# Variants of a minibinder against the PqqA binding protein

The target is the PqqA binding protein from Acinetobacter baylyi.

Target sequence: MASKRIIRMSDLLHTTPVFNRGYRFQWEQAQQSYVILYPEGLVRLNESATLILKQIDGKLTVHDIIQNLSAQFPDATGLDQDIVEFLKQAESRQWICLQ

Starting binder sequence: WEEIKLTKLAEFTFSVEGFDIDVRVKRDQYGKIYFMNYVYHDGKTYVPLLYAPENNSPENFREKAEEALPEAIRVARERIKAAQ

All structures and changes in binding described here come from computation, not from measurement.

## Binder position 5 and the strands facing the target

Trial 1 applies K5P+Y51A to the starting design, which is the initial template, and computed binding stays about the same. The mutations remove a positive charge from strand 1 and an aromatic ring from strand 6. Neither the template nor the variant can be placed reliably on the target, so there are no contacts to compare. The template is unchanged.

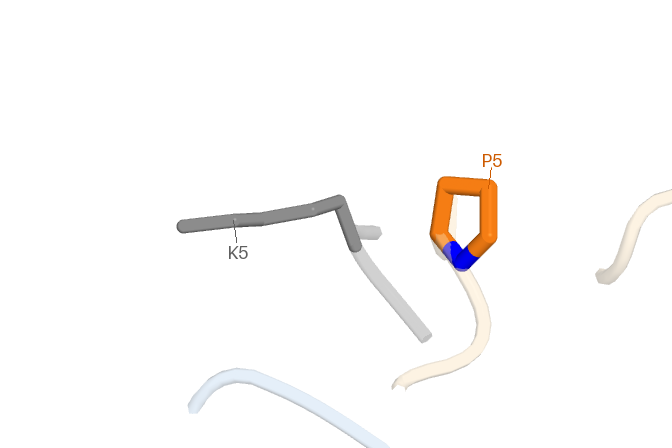
K5P in trial 1, with the old side chain gray and the new one orange; target residues, blue in close-ups, are too distant to be drawn here. Only one of the repeated predictions is pictured each time, with dashes for its possible hydrogen bonds; the discussion ignores those that don't recur across predictions.

Trial 2, K5P+D20P, also has no clear effect on predicted binding. Proline restricts the backbone, but placing it in both strand 1 and strand 3 still leaves the binder without a well-defined position on the target. The starting design remains the template.

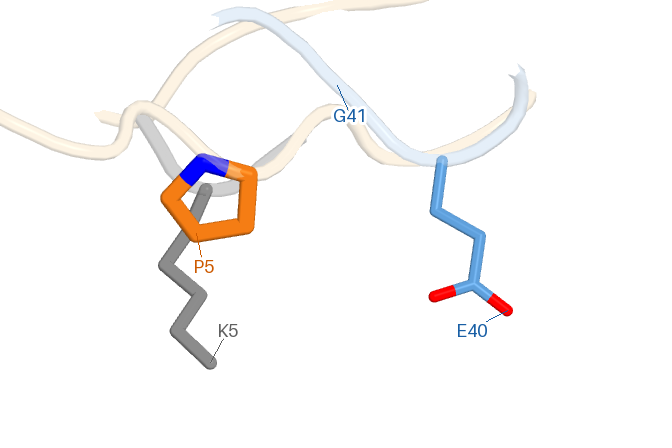
K5P in trial 2, shown with target E40 and G41.

Trial 3, K5P+D20P+T45V+N56A, is predicted to strengthen binding greatly. The binder now takes a defined position, in which the backbone of V45, in strand 5, hydrogen-bonds to target R24. Binder P5 only grazes target E40 and G41, while P20 and the loop residue A56 make no consistent contact.

This variant differs from that of trial 2 by T45V+N56A, so that pair makes the difference when the prolines are present. Valine favors extended strands and may steady the backbone facing target R24, although its effect cannot be separated from that of N56A. All four mutations enter the template.

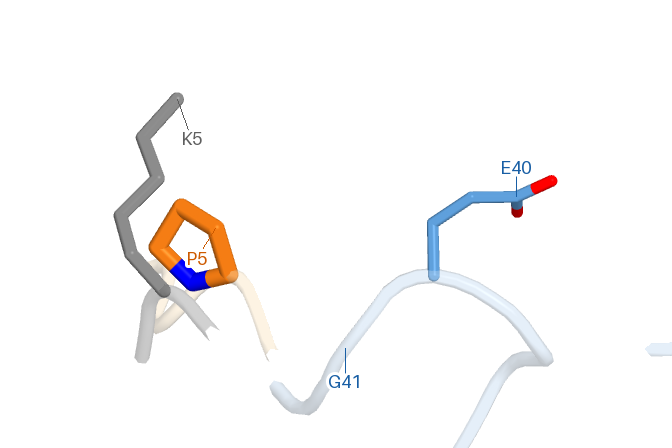
K5P in trial 3, shown with target E40 and G41.

## Binder positions 2 and 51, opposite target R44 and A30

In trial 4, E2M+Y51I, computed binding goes up. Binder E2, in strand 1, pairs backbone to backbone with target R44 and forms a salt bridge with its side chain; the uncharged M2 keeps only the backbone hydrogen bond. Binder I51 rests against target A30, as the tyrosine does, but cannot make the tyrosine's hydrogen bond to target Q31. These losses do not explain the gain, though a less bulky residue may fit better at position 51. Both mutations are carried forward.

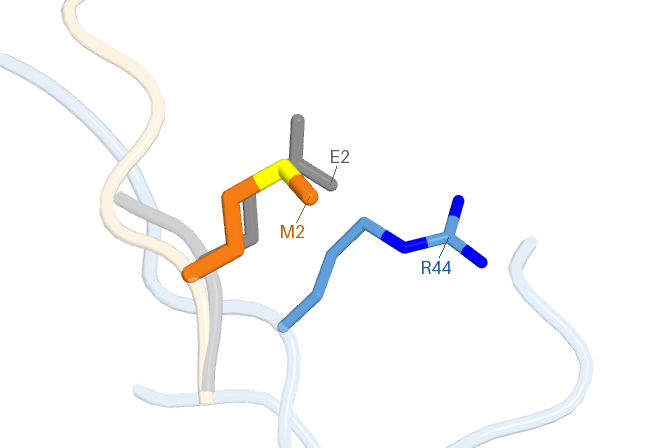
E2M, shown with target R44.

Trial 5, D42E+I51A, leaves predicted binding essentially level. Binder position 42 lies in a loop and has no lasting contact with either acidic side chain. Shortening I51 to alanine leaves only a light touch on target A30. Elsewhere, binder Y34 gains a hydrogen bond to target Q31 and loses its packing against target L42, and binder W1 loses its packing against target F86. Close contact with A30 appears dispensable, unless the other changes compensate. The template stays as it is.

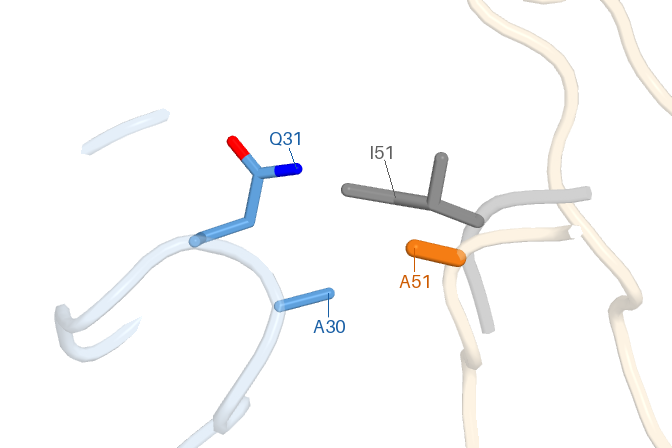
I51A, shown with target A30 and Q31.

Trial 6, M2E+I51A, is predicted to strengthen binding. Glutamate at binder position 2 restores the salt bridge to the positively charged target R44 and keeps the backbone hydrogen bond. A51 again just brushes target A30, and binder Y34 no longer packs against target L42. This variant becomes the template.

Since I51A brings no gain alongside D42E, the salt bridge is a plausible contributor here. The new template also differs from that of trial 3 by Y51A alone, so in this background the predictions favor alanine over tyrosine, even though alanine makes less contact.

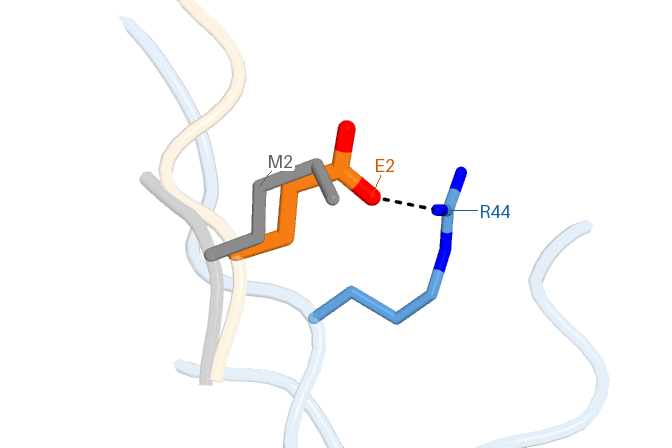
M2E, shown with target R44.

With E2I+Y38M in trial 7, computed binding hardly moves. Binder I2 retains the backbone hydrogen bond to target R44 but gives up the salt bridge. In strand 4, Y38 has a marginal contact with target P39 that methionine does not maintain. The result tempers the reading of trial 6: either isoleucine, which suits a strand, or Y38M offsets the lost charge pair, or that pair contributes little. Neither mutation is kept.

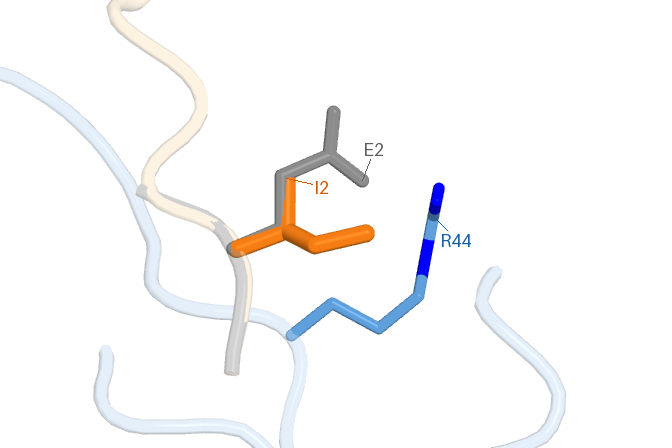
E2I, shown with target R44.

## The binder's N-terminal segment and strands 5 and 6

Trial 8, E3Y+V47H, is predicted to weaken binding sharply. In strand 1, binder E3 forms a salt bridge with target R93, whereas Y3 packs against target Y38 and hydrogen-bonds to it. In strand 5, binder V47 lies against target R24 and L37. Histidine keeps the R24 contact and the backbone hydrogen bond to target Q26, but loses L37.

The disturbance spreads: binder L6 stops packing against target L42, and the backbones of binder V45 and L49 lose their hydrogen bonds to target R24 and E28, respectively. A larger, polar ring may sit poorly beside the nonpolar L37 and loosen the neighboring backbone, but the lost salt bridge could matter as much. The template is retained.

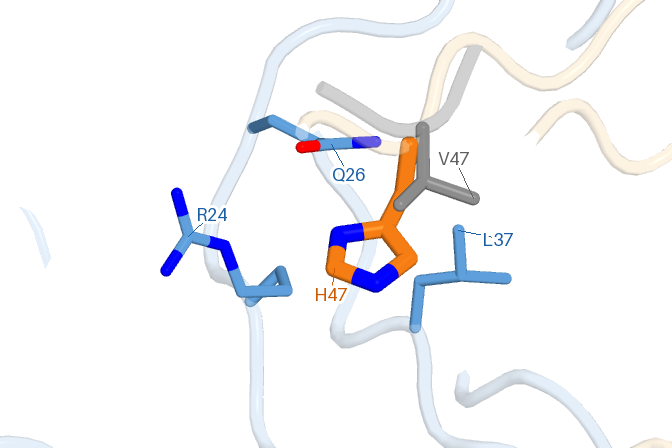
V47H, shown with target R24, Q26 and L37.

Computed binding also falls steeply in trial 9, W1Y+V47E. In the template, the N-terminal W1 nestles among target V43, L45, F86 and W95, and V47 covers target R24 and L37. The variant has no reliable placement, so its contacts cannot be read. Tyrosine offers less nonpolar surface than tryptophan, and glutamate would put a charge next to L37; either could be responsible. The pair is not carried forward.

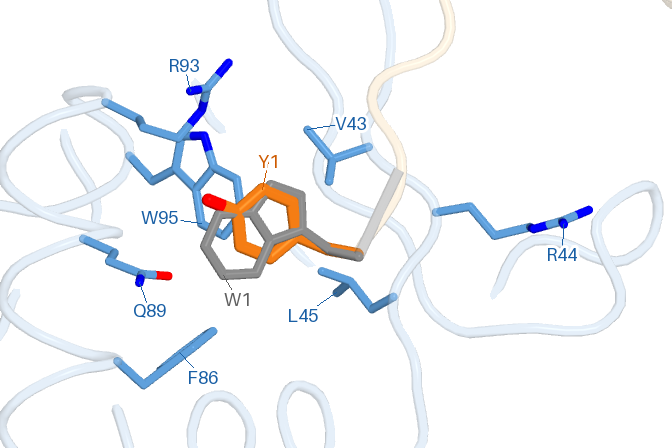
W1Y, shown with target residues including V43, L45, F86 and W95.

Trial 10, W1M+L6F, makes little difference to predicted binding. Binder M1 keeps the contacts with target L45, F86 and W95, and reaches target A49 instead of V43. In the loop after strand 1, F6 preserves leucine's backbone pairing with target E40 and its packing against G41 and L42, and also leans on E40. The backbone hydrogen bond from binder L49 to target E28 is lost. A flexible hydrophobic side chain thus seems able to stand in for tryptophan, at least alongside L6F. The template does not change.

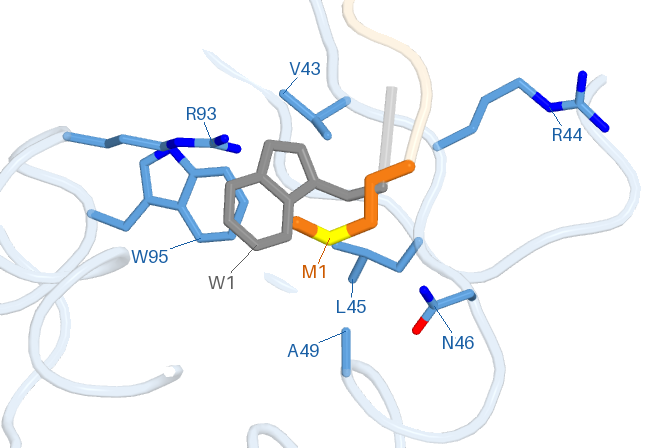
W1M, shown with target residues including V43, L45, A49 and W95.

In trial 11, E3N+A51W, computed binding goes down by a large margin. Binder N3 hydrogen-bonds to target Y38 in place of the salt bridge to R93, and W51, despite its size, only skims target E28 and A30. The binder shifts on the target, losing the salt bridge from E2 to target R44, the packing of M36 against target L37 and the backbone hydrogen bond from V45 to target R24. Binder K32 also comes close to the like-charged target R44.

New contacts, from binder Y34 to target L42 and from the backbone of binder P48 to target Q26, evidently do not compensate. The shift could reflect the bulk at position 51, the missing charge at position 3, or both. Neither mutation enters the template.

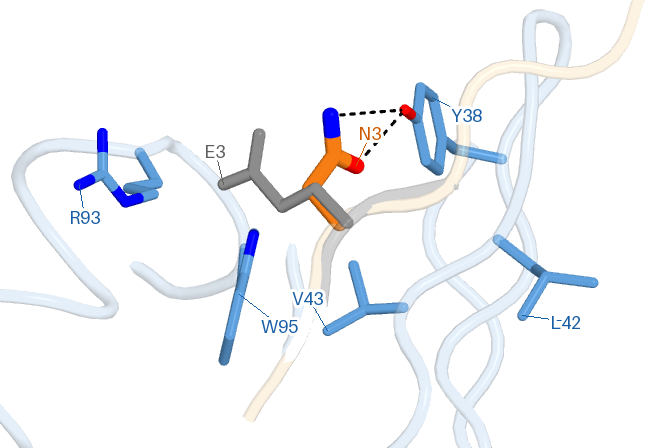
E3N, shown with target Y38, L42, V43, R93 and W95.

Trial 12, L6F+A51E, is predicted to leave binding about where it is. As before, binder F6 keeps the contacts of leucine and adds packing against target E40. Binder E51 lies against target A30 and hydrogen-bonds to Q31, while binder L49 gains contact with target L42 and loses its backbone hydrogen bond to target E28. Both positions appear to tolerate these side chains, but the added contacts bring no net benefit, and the template stands.

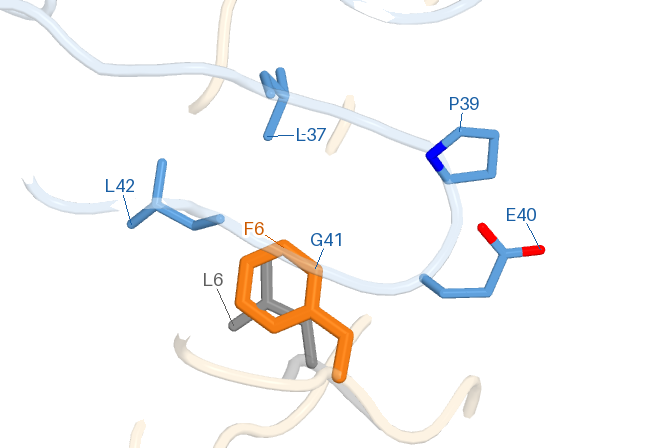
L6F, shown with target L37, P39, E40, G41 and L42.

## Binder positions 3 and 2, opposite target R93 and R44

For trial 13, E3F+V45W, the prediction is much weaker binding. The variant cannot be positioned with confidence, so only the template's contacts offer clues. Phenylalanine cannot form the salt bridge that binder E3 makes with target R93, and tryptophan may be too large where the backbone of binder V45 meets target R24. Each replacement of E3 accompanies a large predicted loss, which suggests that its charge matters, although each comes with a second mutation. The template is kept.

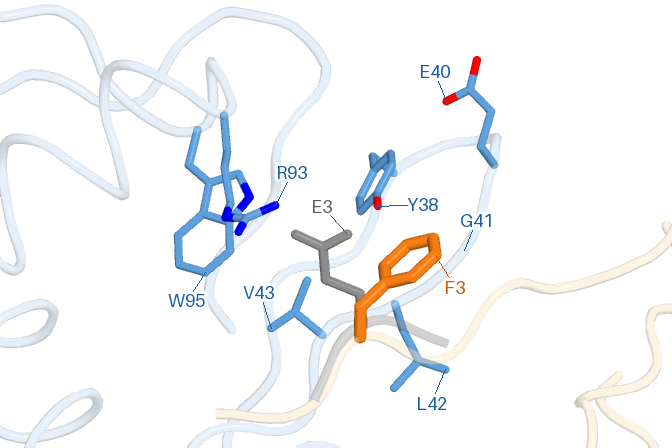
E3F, shown with target residues including Y38, R93 and W95.

Trial 14, E2A+K26Y, lowers computed binding substantially. Binder A2 keeps its backbone pairing with target R44 but has no salt bridge. In strand 3, binder K26 hydrogen-bonds to the backbone of target P39, a residue that tyrosine scarcely reaches. Binder M36 and V47 both lose their packing against target L37, and V45 loses its backbone hydrogen bond to target R24. Binder E3 gains a hydrogen bond to target W95 and binder Y34 meets target L42, but binder K32 again approaches the positive charge of target R44.

Because the R44 salt bridge is lost without net cost in trial 7, its absence seems an incomplete explanation. The loss of K26, or alanine's weaker preference for strands, may contribute. These mutations are not adopted.

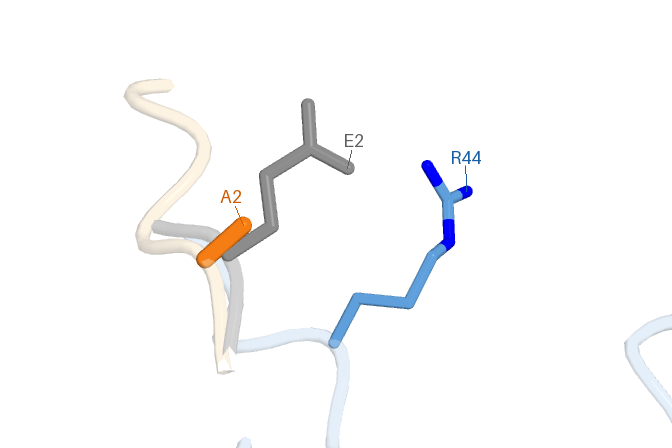
E2A, shown with target R44.

## The interface as a whole

The best design in the series is the template from trial 6, which carries K5P+D20P+T45V+Y51A+N56A relative to the start. Its interface is modelled with confidence, and its predicted binding is far stronger than that of the starting design.

Final binder sequence: WEEIPLTKLAEFTFSVEGFPIDVRVKRDQYGKIYFMNYVYHDGKVYVPLLAAPENASPENFREKAEEALPEAIRVARERIKAAQ

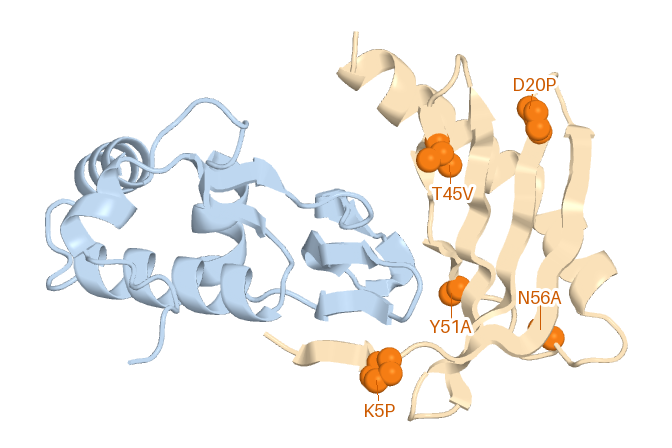
The final complex, with the target pale blue, the binder pale orange and side chains that differ from the start as orange spheres.

The predictions favor a binder whose backbone hydrogen-bonds along two stretches of the target. Binder E2, I4 and L6 pair with target R44, L42 and E40, while binder V45, V47 and L49 bond to target R24, Q26 and E28. Nonpolar side chains accompany these bonds: tryptophan or methionine at position 1 against target L45, F86 and W95; I4 and a leucine or phenylalanine at position 6 against target L42; and M36, V47 and L49 around target L37.

Among polar contacts, the predictions favor keeping glutamate at position 3 opposite target R93 and lysine at position 26 by target P39, with glutamate at position 2 being more replaceable. Binder Y34 hydrogen-bonds to target Q31 and binder R79 engages target Q26, W27 and E28, though neither is varied. Valine is favored at positions 45 and 47, and alanine suffices at 51.

The predictions disfavor removing the charge at position 3, polar or charged residues at 47, and large aromatic rings at 26, 45 or 51. Apart from the preference for alanine over tyrosine at 51, these cautions rest on paired mutations and remain inferences.